The target is an LTD domain-containing protein from Bacteroidota, possibly one domain of it: MSLNLIRVKNGSTPNEEYVSLRAKSDLNLKGYAIVDRTFDDNEQVSNEFRHIYVFPSWDVKEGDYVRLYTGKSKGNKTLETETGTIFHVFFWQSDECVWNDNGNDRASLISYKFLKMVNVPAIEKK

The starting binder is a nanobody (VHH): ELQLVESGGGLVQAGGSLTVSCAASGSTDSIDPMGWSRQAPGKERELVAEIPVIGRASYADTVKGRFTISRDNAKNTLYLQMNSLKPEDTAMYYCAATLLDNTRNHQYDYWGQGTQVTVSG

Co-folded model of the target and the binder:
């Protein structure tokens, strides 16, 4: 009961393809991500996430749409249409399409929670 | 249910202009995107132009600079202005749409019956 993945609008350029979602309640997008799951060499769904987009902290209201474009933009934004529909728009900032044109990709919405972090030390210079 | 009805087709001389329209009725509040496709006899259907509710319109290379898609959301009407028409533009022109909440895995879920455009000479 939170964020509903609707569909992918595929396209031939990054600016023409996007993932569409709808908020089912008031929520913050932090803790959600979109992942690409494709087939491995044995034509089975891969266990690897080839592309991932992690949503930033962003408040949305029940009934608002969320749209993730593959292409580049100056920044994420909220837009209102003439009929009052609200879109929260995000960008993967990619020069290339994420979704293939062959129809053998799957978009997945995941939720996540960070459990623990450790620092990665720099490599020491001799 | 969304219903789409095209109009404005007809016979026009090469080099001329024509506007076709598509009236949407029924479940119109959440349409995105809409577009025009065409099909000439013996050929595959071709996407001509598409306009999303947010973002820029896009066009097939064969019509860029000659055709303009526009959308009047208050009237739920889609337009295709066709200028500098060529005999190769002769086809049945179909209006197409999908809904924002539609989870079906098709580019367009709703289609009109088409309007014939014939370019002579």
């Amino acid at each position: 009961m939170s964020l509903n993945l609707i569909r992918v609008k595929n396209g031939s350029t990054p600016n023409e393809e996007y993932v569409s979602l709808r908020a089912k309640s008031d929520l913050n997008l932090k803790g959600y991500a979109i992942v690409d799951r494709t087939f491995d060499d044995n034509e089975q769904v891969s266990n690897e996430f080839r592309h991932i987009y992690v949503f930033p902290s962003w408040d949305v209201k029940e009934g608002d749409y969320v749209r993730l474009y593959t292409g580049k933009s100056k920044g994420n934004k909220t837009l209102e249409t003439e009929t009052g529909t609200i879109f929260h728009v995000f960008f993967w900032q990619s020069d290339e399409c994420v979704w293939n044109d062959n129809g053998n990709d799957r978009a997945s919405l995941i939720s996540y929670k960070f459990l623990k972090m450790v620092n990665v030390p720099a490599i020491e210079k001799k | 249910e969304l219903q789409l009805v095209e109009s404005g087709g007809g016979l026009v001389q090469a080099g001329g202009s024509l506007t076709v329209s598509c009236a949407a009725s029924g479940s119109t509040d959440s349409i995105d995107p809409m577009g025009w496709s065409r099909q000439a006899p013996g050929k595959e259907r071709e996407l001509v132009a598409e306009i999303p509710v947010i973002g820029r319109a896009s066009y097939a290379d064969t019509v860029k600079g000659r055709f303009t898609i526009s959308r009047d959301n208050a009237k739920n009407t889609l337009y295709l202005q066709m200028n500098s028409l060529k005999p190769e533009d002769t086809a049945m022109y179909y209006c197409a749409a999908t809904l924002l909440d539609n989870t079906r895995n098709h580019q367009y879920d709703y289609w009109g019956q088409g309007t014939q455009v014939t370019v002579s000479g």

The site lies mostly on the target's β-strands, where Tyr65, Leu79 and Phe87 offer a hydrophobic surface and Arg7, Lys9, Arg22 and Arg67 supply positive charge. Residues are numbered sequentially along each chain, not by an antibody scheme. Every structure and every change in binding described here comes from computation rather than measurement. Each trial modifies the best design so far, called the parent.

The first trial changes aspartate 32 to asparagine in CDR1 and leucine 99 to asparagine in CDR3. Asp32 forms a salt bridge with target Arg67, while Leu99 grazes target Arg7. The variant ranks worse and has no reliable pose. Neutralizing the bridge is a plausible cause, though either substitution could contribute.

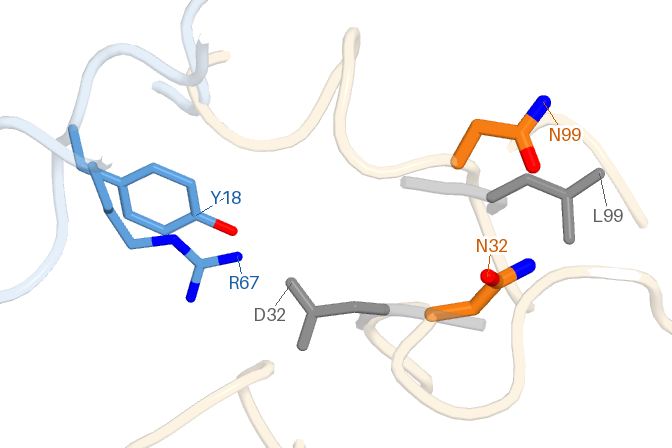
Aspartate 32 to asparagine and leucine 99 to asparagine are overlaid on the parent's pose, with old side chains gray, new ones orange, and target Tyr18 and Arg67 blue. The close-ups each come from a single predicted structure, whose polar contacts are dashed; the text goes by what most predictions agree on, which may be fewer bonds.

The second trial changes asparagine 102 to leucine and glutamine 107 to tryptophan in CDR3. Asn102 lightly touches target Ile6 and Arg7, and Gln107 brushes target Lys9. Computed binding goes down sharply. No dependable pose emerges, but large hydrophobic groups may be ill suited to this charged stretch.

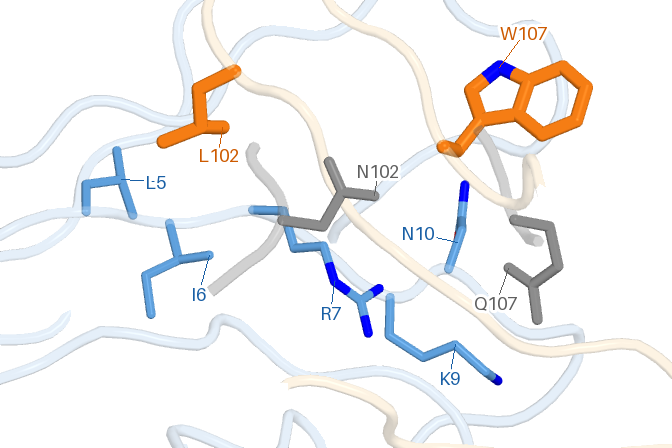
Asparagine 102 to leucine and glutamine 107 to tryptophan are overlaid on the parent's pose near target Ile6, Arg7 and Lys9.

Next come proline 33 to threonine in CDR1 and leucine 100 to tyrosine in CDR3. Pro33 skims target Arg7, Lys9 and Tyr18, and Leu100 rests against target Tyr65 and Phe87. Computed binding is essentially unchanged, so the parent stays. Tyr100 keeps both aromatic partners and adds target Thr85. Elsewhere, binder Ser58 meets target Glu16, while binder Thr103 leaves target Ile6. The gains and losses may cancel.

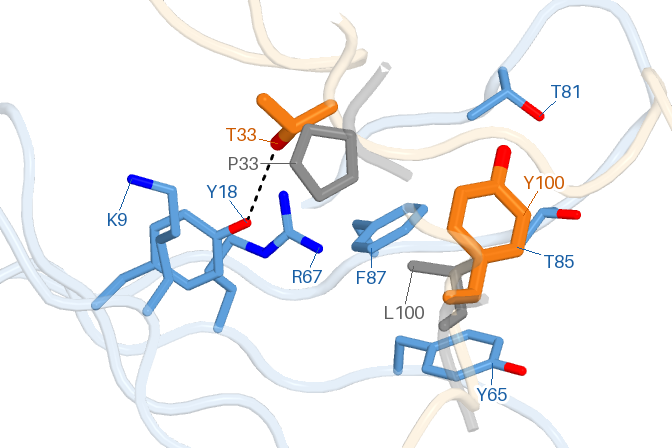
Proline 33 to threonine and leucine 100 to tyrosine appear with target Tyr18, Tyr65, Thr85 and Phe87.

The fourth trial pairs leucine 100 to tyrosine with threonine 103 to serine, altering the contacts with the target's two aromatic rings and its Ile6, respectively. The pair is computed to be unfavorable and cannot be placed with confidence. Since the tyrosine is tolerated in the third trial, suspicion falls on losing the methyl group of Thr103, although position 33 also differs between the variants.

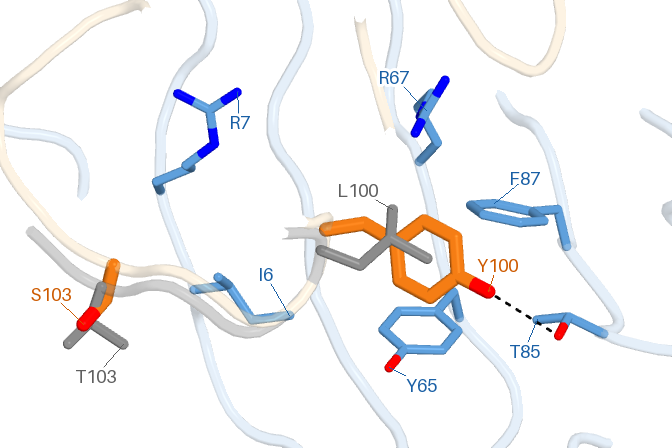
Leucine 100 to tyrosine and threonine 103 to serine appear with target Ile6, Tyr65 and Phe87.

The fifth trial changes aspartate 29 to serine and proline 33 to threonine in CDR1, and isoleucine 54 to leucine in CDR2. Asp29 has no steady partner, Pro33 makes only glancing contacts, and Ile54 lies against target Leu79 and Phe87. Computed binding goes up, and the variant becomes the parent. Leu54 keeps the same partners, Ser29 grazes target Thr83 and Thr85, and Thr33 makes no lasting contact. Target Arg7 gains a salt bridge from binder Asp32 and a backbone hydrogen bond with binder Asn102, while binder Glu50 loses its bridge to target Lys9. The benefit may come indirectly, from the loops settling around Arg7.

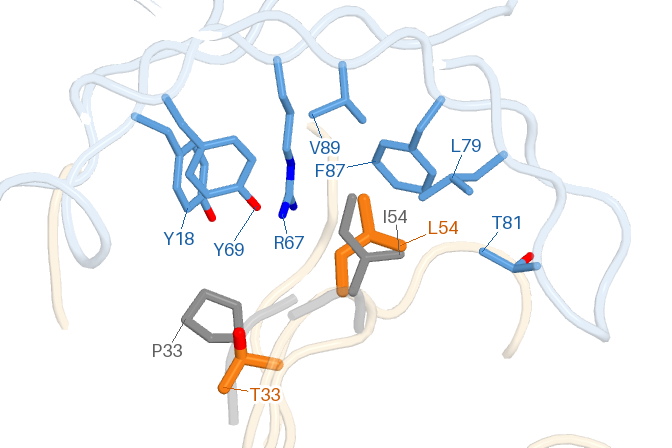
Isoleucine 54 to leucine and proline 33 to threonine appear with target Tyr18, Leu79 and Phe87.

The sixth trial combines serine 29 to isoleucine, leucine 100 to arginine and aspartate 101 to serine. Ser29 brushes the two target threonines, and Leu100 covers target Tyr65 and Phe87. Asp101 sits against target Arg22 and Tyr65, forming a salt bridge with the first and a hydrogen bond with the second. The variant ranks far worse, with no reliable pose. Removing an acid and adding a base probably both work against this positively charged site.

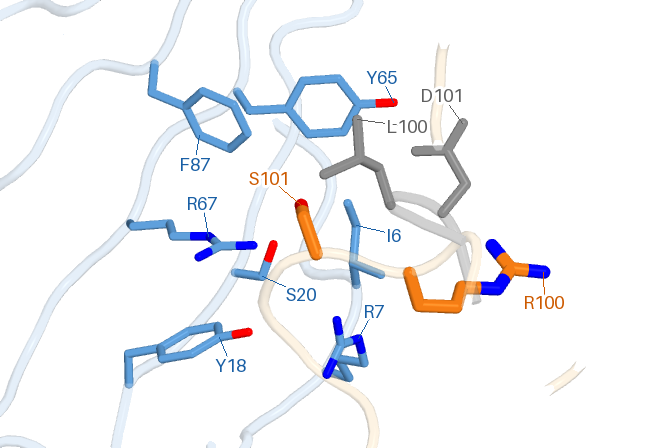
Leucine 100 to arginine and aspartate 101 to serine are overlaid on the parent's pose near target Tyr65, Arg67 and Phe87.

The seventh trial changes leucine 100 to aspartate, asparagine 102 to tryptophan and arginine 104 to aspartate. Leu100 lies on the target's aromatic pair, Asn102 makes its backbone bond to target Arg7, and Arg104 just reaches that arginine. The set is computed to be strongly unfavorable. Without a trustworthy pose, one likely explanation is the cost of burying a carboxylate where leucine fits.

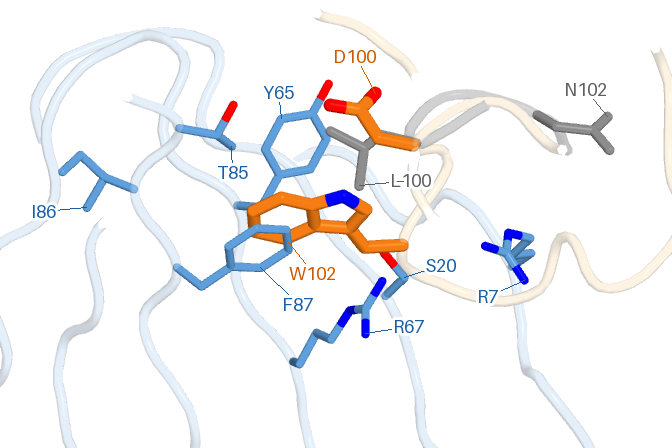
Leucine 100 to aspartate and asparagine 102 to tryptophan are overlaid on the parent's pose near target Arg7, Tyr65 and Phe87.

In the eighth trial, threonine 98 to valine accompanies aspartate 101 to serine. Thr98, in CDR3, grazes target Arg7, while Asp101 bonds to target Arg22 and Tyr65. Computed binding goes down. Val98 has no steady contact, and Ser101 only skims target Ile6 and Tyr65. Short, neutral serine cannot replace the salt bridge, which probably explains much of the loss.

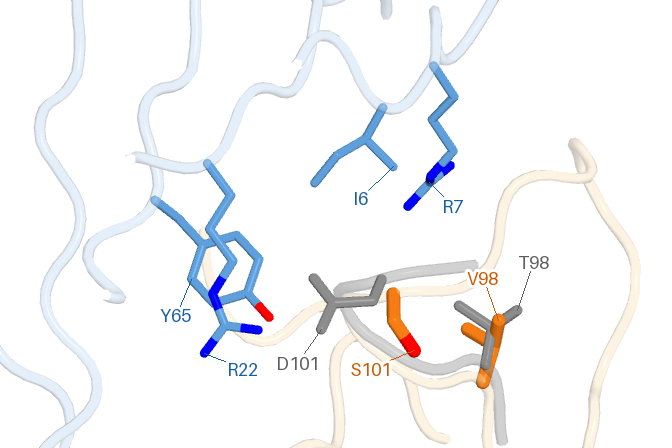
Threonine 98 to valine and aspartate 101 to serine appear with target Arg7, Arg22 and Tyr65.

The ninth trial changes arginine 56 to threonine in CDR2 and leucine 100 to isoleucine. Arg56 has no consistent partner, whereas Leu100 contacts target Tyr65 and Phe87. This variant ranks worse. Ile100 meets the same rings and Thr56 stays unengaged, so the contacts do not explain the result.

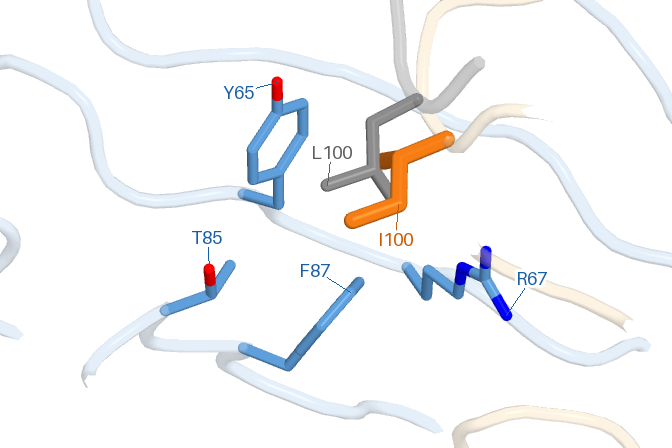
Leucine 100 to isoleucine appears with target Tyr65 and Phe87.

The tenth trial changes leucine 54 to methionine and, in CDR3, asparagine 105 to leucine. Leu54 rests on target Leu79 and Phe87, and Asn105 hydrogen-bonds to the backbone of target Val8. Computed binding goes down steeply, and the pose is uncertain. A leucine side chain cannot make that hydrogen bond, and flexible methionine may fit the hydrophobic patch less well.

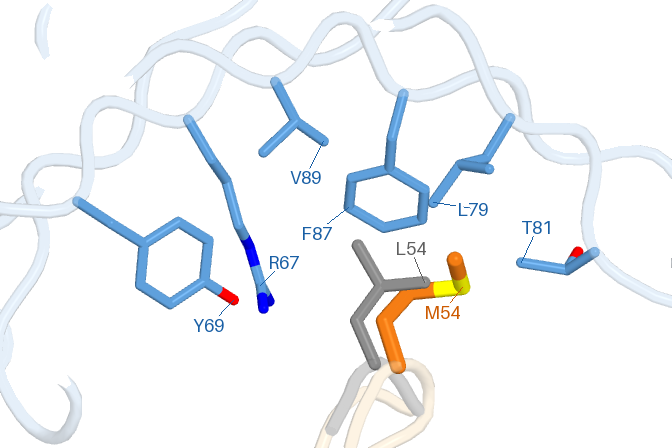
Leucine 54 to methionine is overlaid on the parent's pose near target Leu79 and Phe87.

The eleventh trial combines asparagine 105 to leucine with leucine 100 to phenylalanine, replacing the partners of the target's Val8 backbone and aromatic pair. The combination is computed to be unfavorable. Phe100 contacts target Tyr65, Thr85 and Phe87 and makes a backbone hydrogen bond to target Arg7, but Leu105 touches nothing steadily. Both variants carrying Leu105 fall behind, suggesting that the asparagine's hydrogen bond matters.

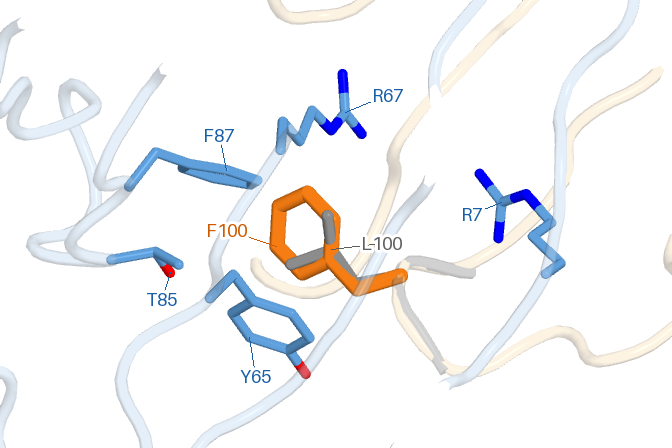
Leucine 100 to phenylalanine appears with target Arg7, Tyr65, Thr85 and Phe87.

The twelfth trial changes leucine 54 to isoleucine and asparagine 102 to serine. Leu54 contacts target Leu79 and Phe87, and Asn102 has its backbone bond to target Arg7. The variant ranks better and becomes the parent. Ile54, the starting residue, keeps both partners and adds target Arg67, while Ser102 preserves the backbone bond. Binder Ser29 settles against target Thr83, and binder Glu50 regains its bridge to target Lys9. Isoleucine's branching or the smaller serine may allow closer seating.

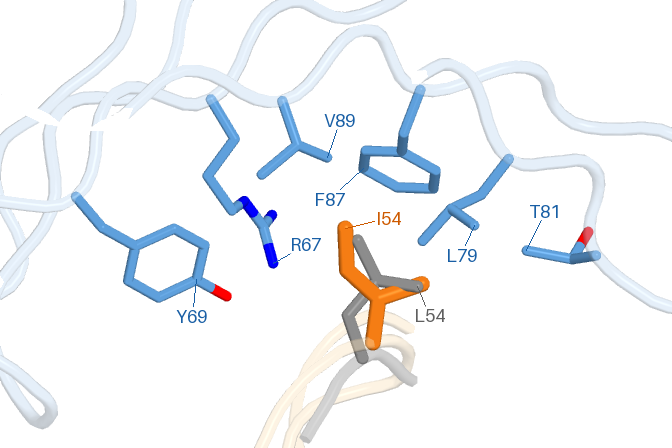
Leucine 54 to isoleucine appears with target Arg67, Leu79 and Phe87.

The thirteenth trial changes glutamate 50 to glutamine in CDR2, along with threonine 98 to valine and leucine 99 to lysine. Glu50 bridges to target Lys9, and the other two brush target Arg7. Computed binding goes down. Gln50 holds Lys9 by a hydrogen bond instead, Val98 presses against Arg7, and Lys99 grazes it. Binder Asp32 and Thr33 gain hydrogen bonds to target Tyr18, but binder Ser102 loses its bond to Arg7. The missing bridge and added positive charge plausibly outweigh the gains.

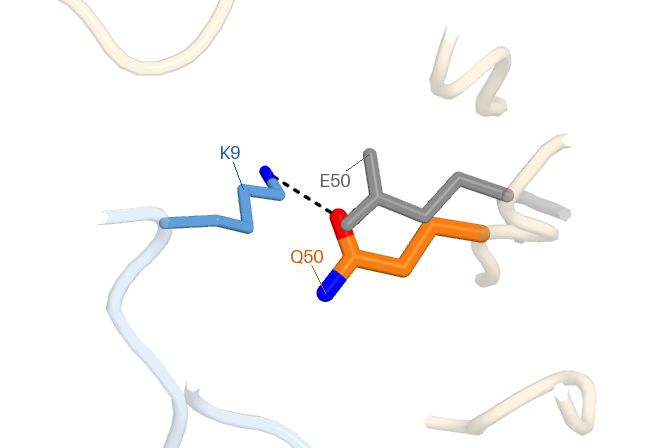
Glutamate 50 to glutamine appears with target Lys9.

The fourteenth trial changes threonine 33 to isoleucine and arginine 56 to valine. Thr33 only skims target Tyr18, and Arg56 has no steady partner. The pair is computed to be favorable and is carried forward. Ile33 now lies against target Lys9, and Val56 against target Asn15 and Glu16. Binder Glu50 also packs against Lys9, while target Tyr18 gains a hydrogen bond from binder Asp32 and contact with binder Pro52. Compact nonpolar side chains appear to fill underused space, although their separate contributions are unknown.

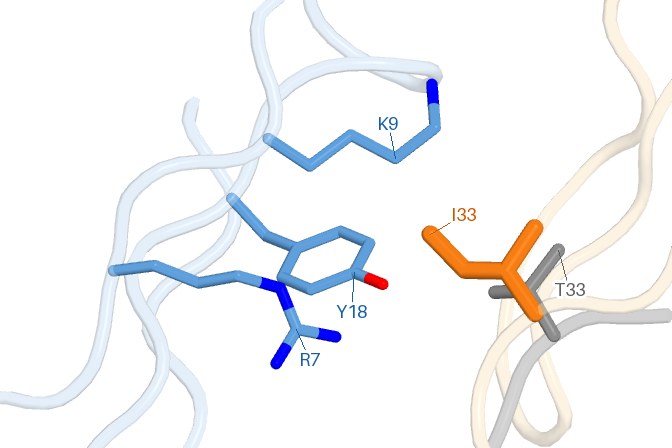
Threonine 33 to isoleucine appears with target Arg7, Lys9 and Tyr18.

The fifteenth trial changes aspartate 32 to threonine and leucine 100 to aspartate. Asp32 bridges target Arg7 and Arg67 and hydrogen-bonds to target Tyr18. Leu100 covers the aromatic pair and makes a backbone bond to Arg7. The variant ranks far worse and yields no dependable pose. Net charge is unchanged, which suggests that an acid helps only where it has suitable partners.

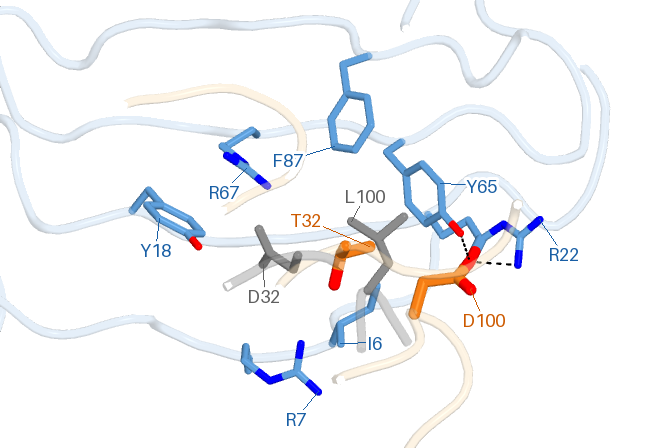
Aspartate 32 to threonine and leucine 100 to aspartate appear with target Arg7, Tyr65, Arg67 and Phe87.

The best design is that of the fourteenth trial: ELQLVESGGGLVQAGGSLTVSCAASGSTSSIDIMGWSRQAPGKERELVAEIPVIGVASYADTVKGRFTISRDNAKNTLYLQMNSLKPEDTAMYYCAATLLDSTRNHQYDYWGQGTQVTVSG

It ranks far better than the start, and its interface is predicted with confidence. Its net substitutions are aspartate 29 to serine, proline 33 to isoleucine, arginine 56 to valine and asparagine 102 to serine.

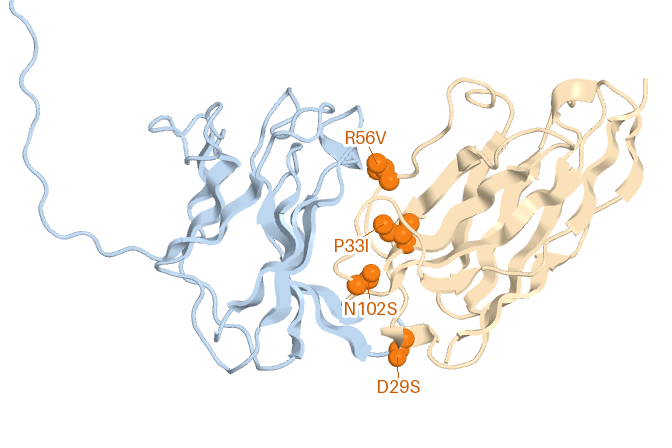
The final complex shows the target in pale blue and the binder in pale orange, with side chains that differ from the start as orange spheres.

The predictions favor a binder that meets the target's basic residues with well-placed acids: Asp32 for target Arg7 and Arg67, Glu50 for target Lys9, and Asp101 for target Arg22. They favor aliphatic packing, with Leu100 on target Tyr65 and Phe87, Ile54 on target Leu79 and Phe87, Ile33 on target Lys9, and Val56 on target Asn15 and Glu16. Small polar residues suit binder positions 29 and 102, and asparagine at 105 offers a hydrogen bond to the target's backbone. Because the substitutions come in groups, each preference is an inference. The changes predicted to be worth avoiding are neutralizing the paired acids, putting either charge at binder position 100, and placing bulky hydrophobic groups at 102, 105 or 107.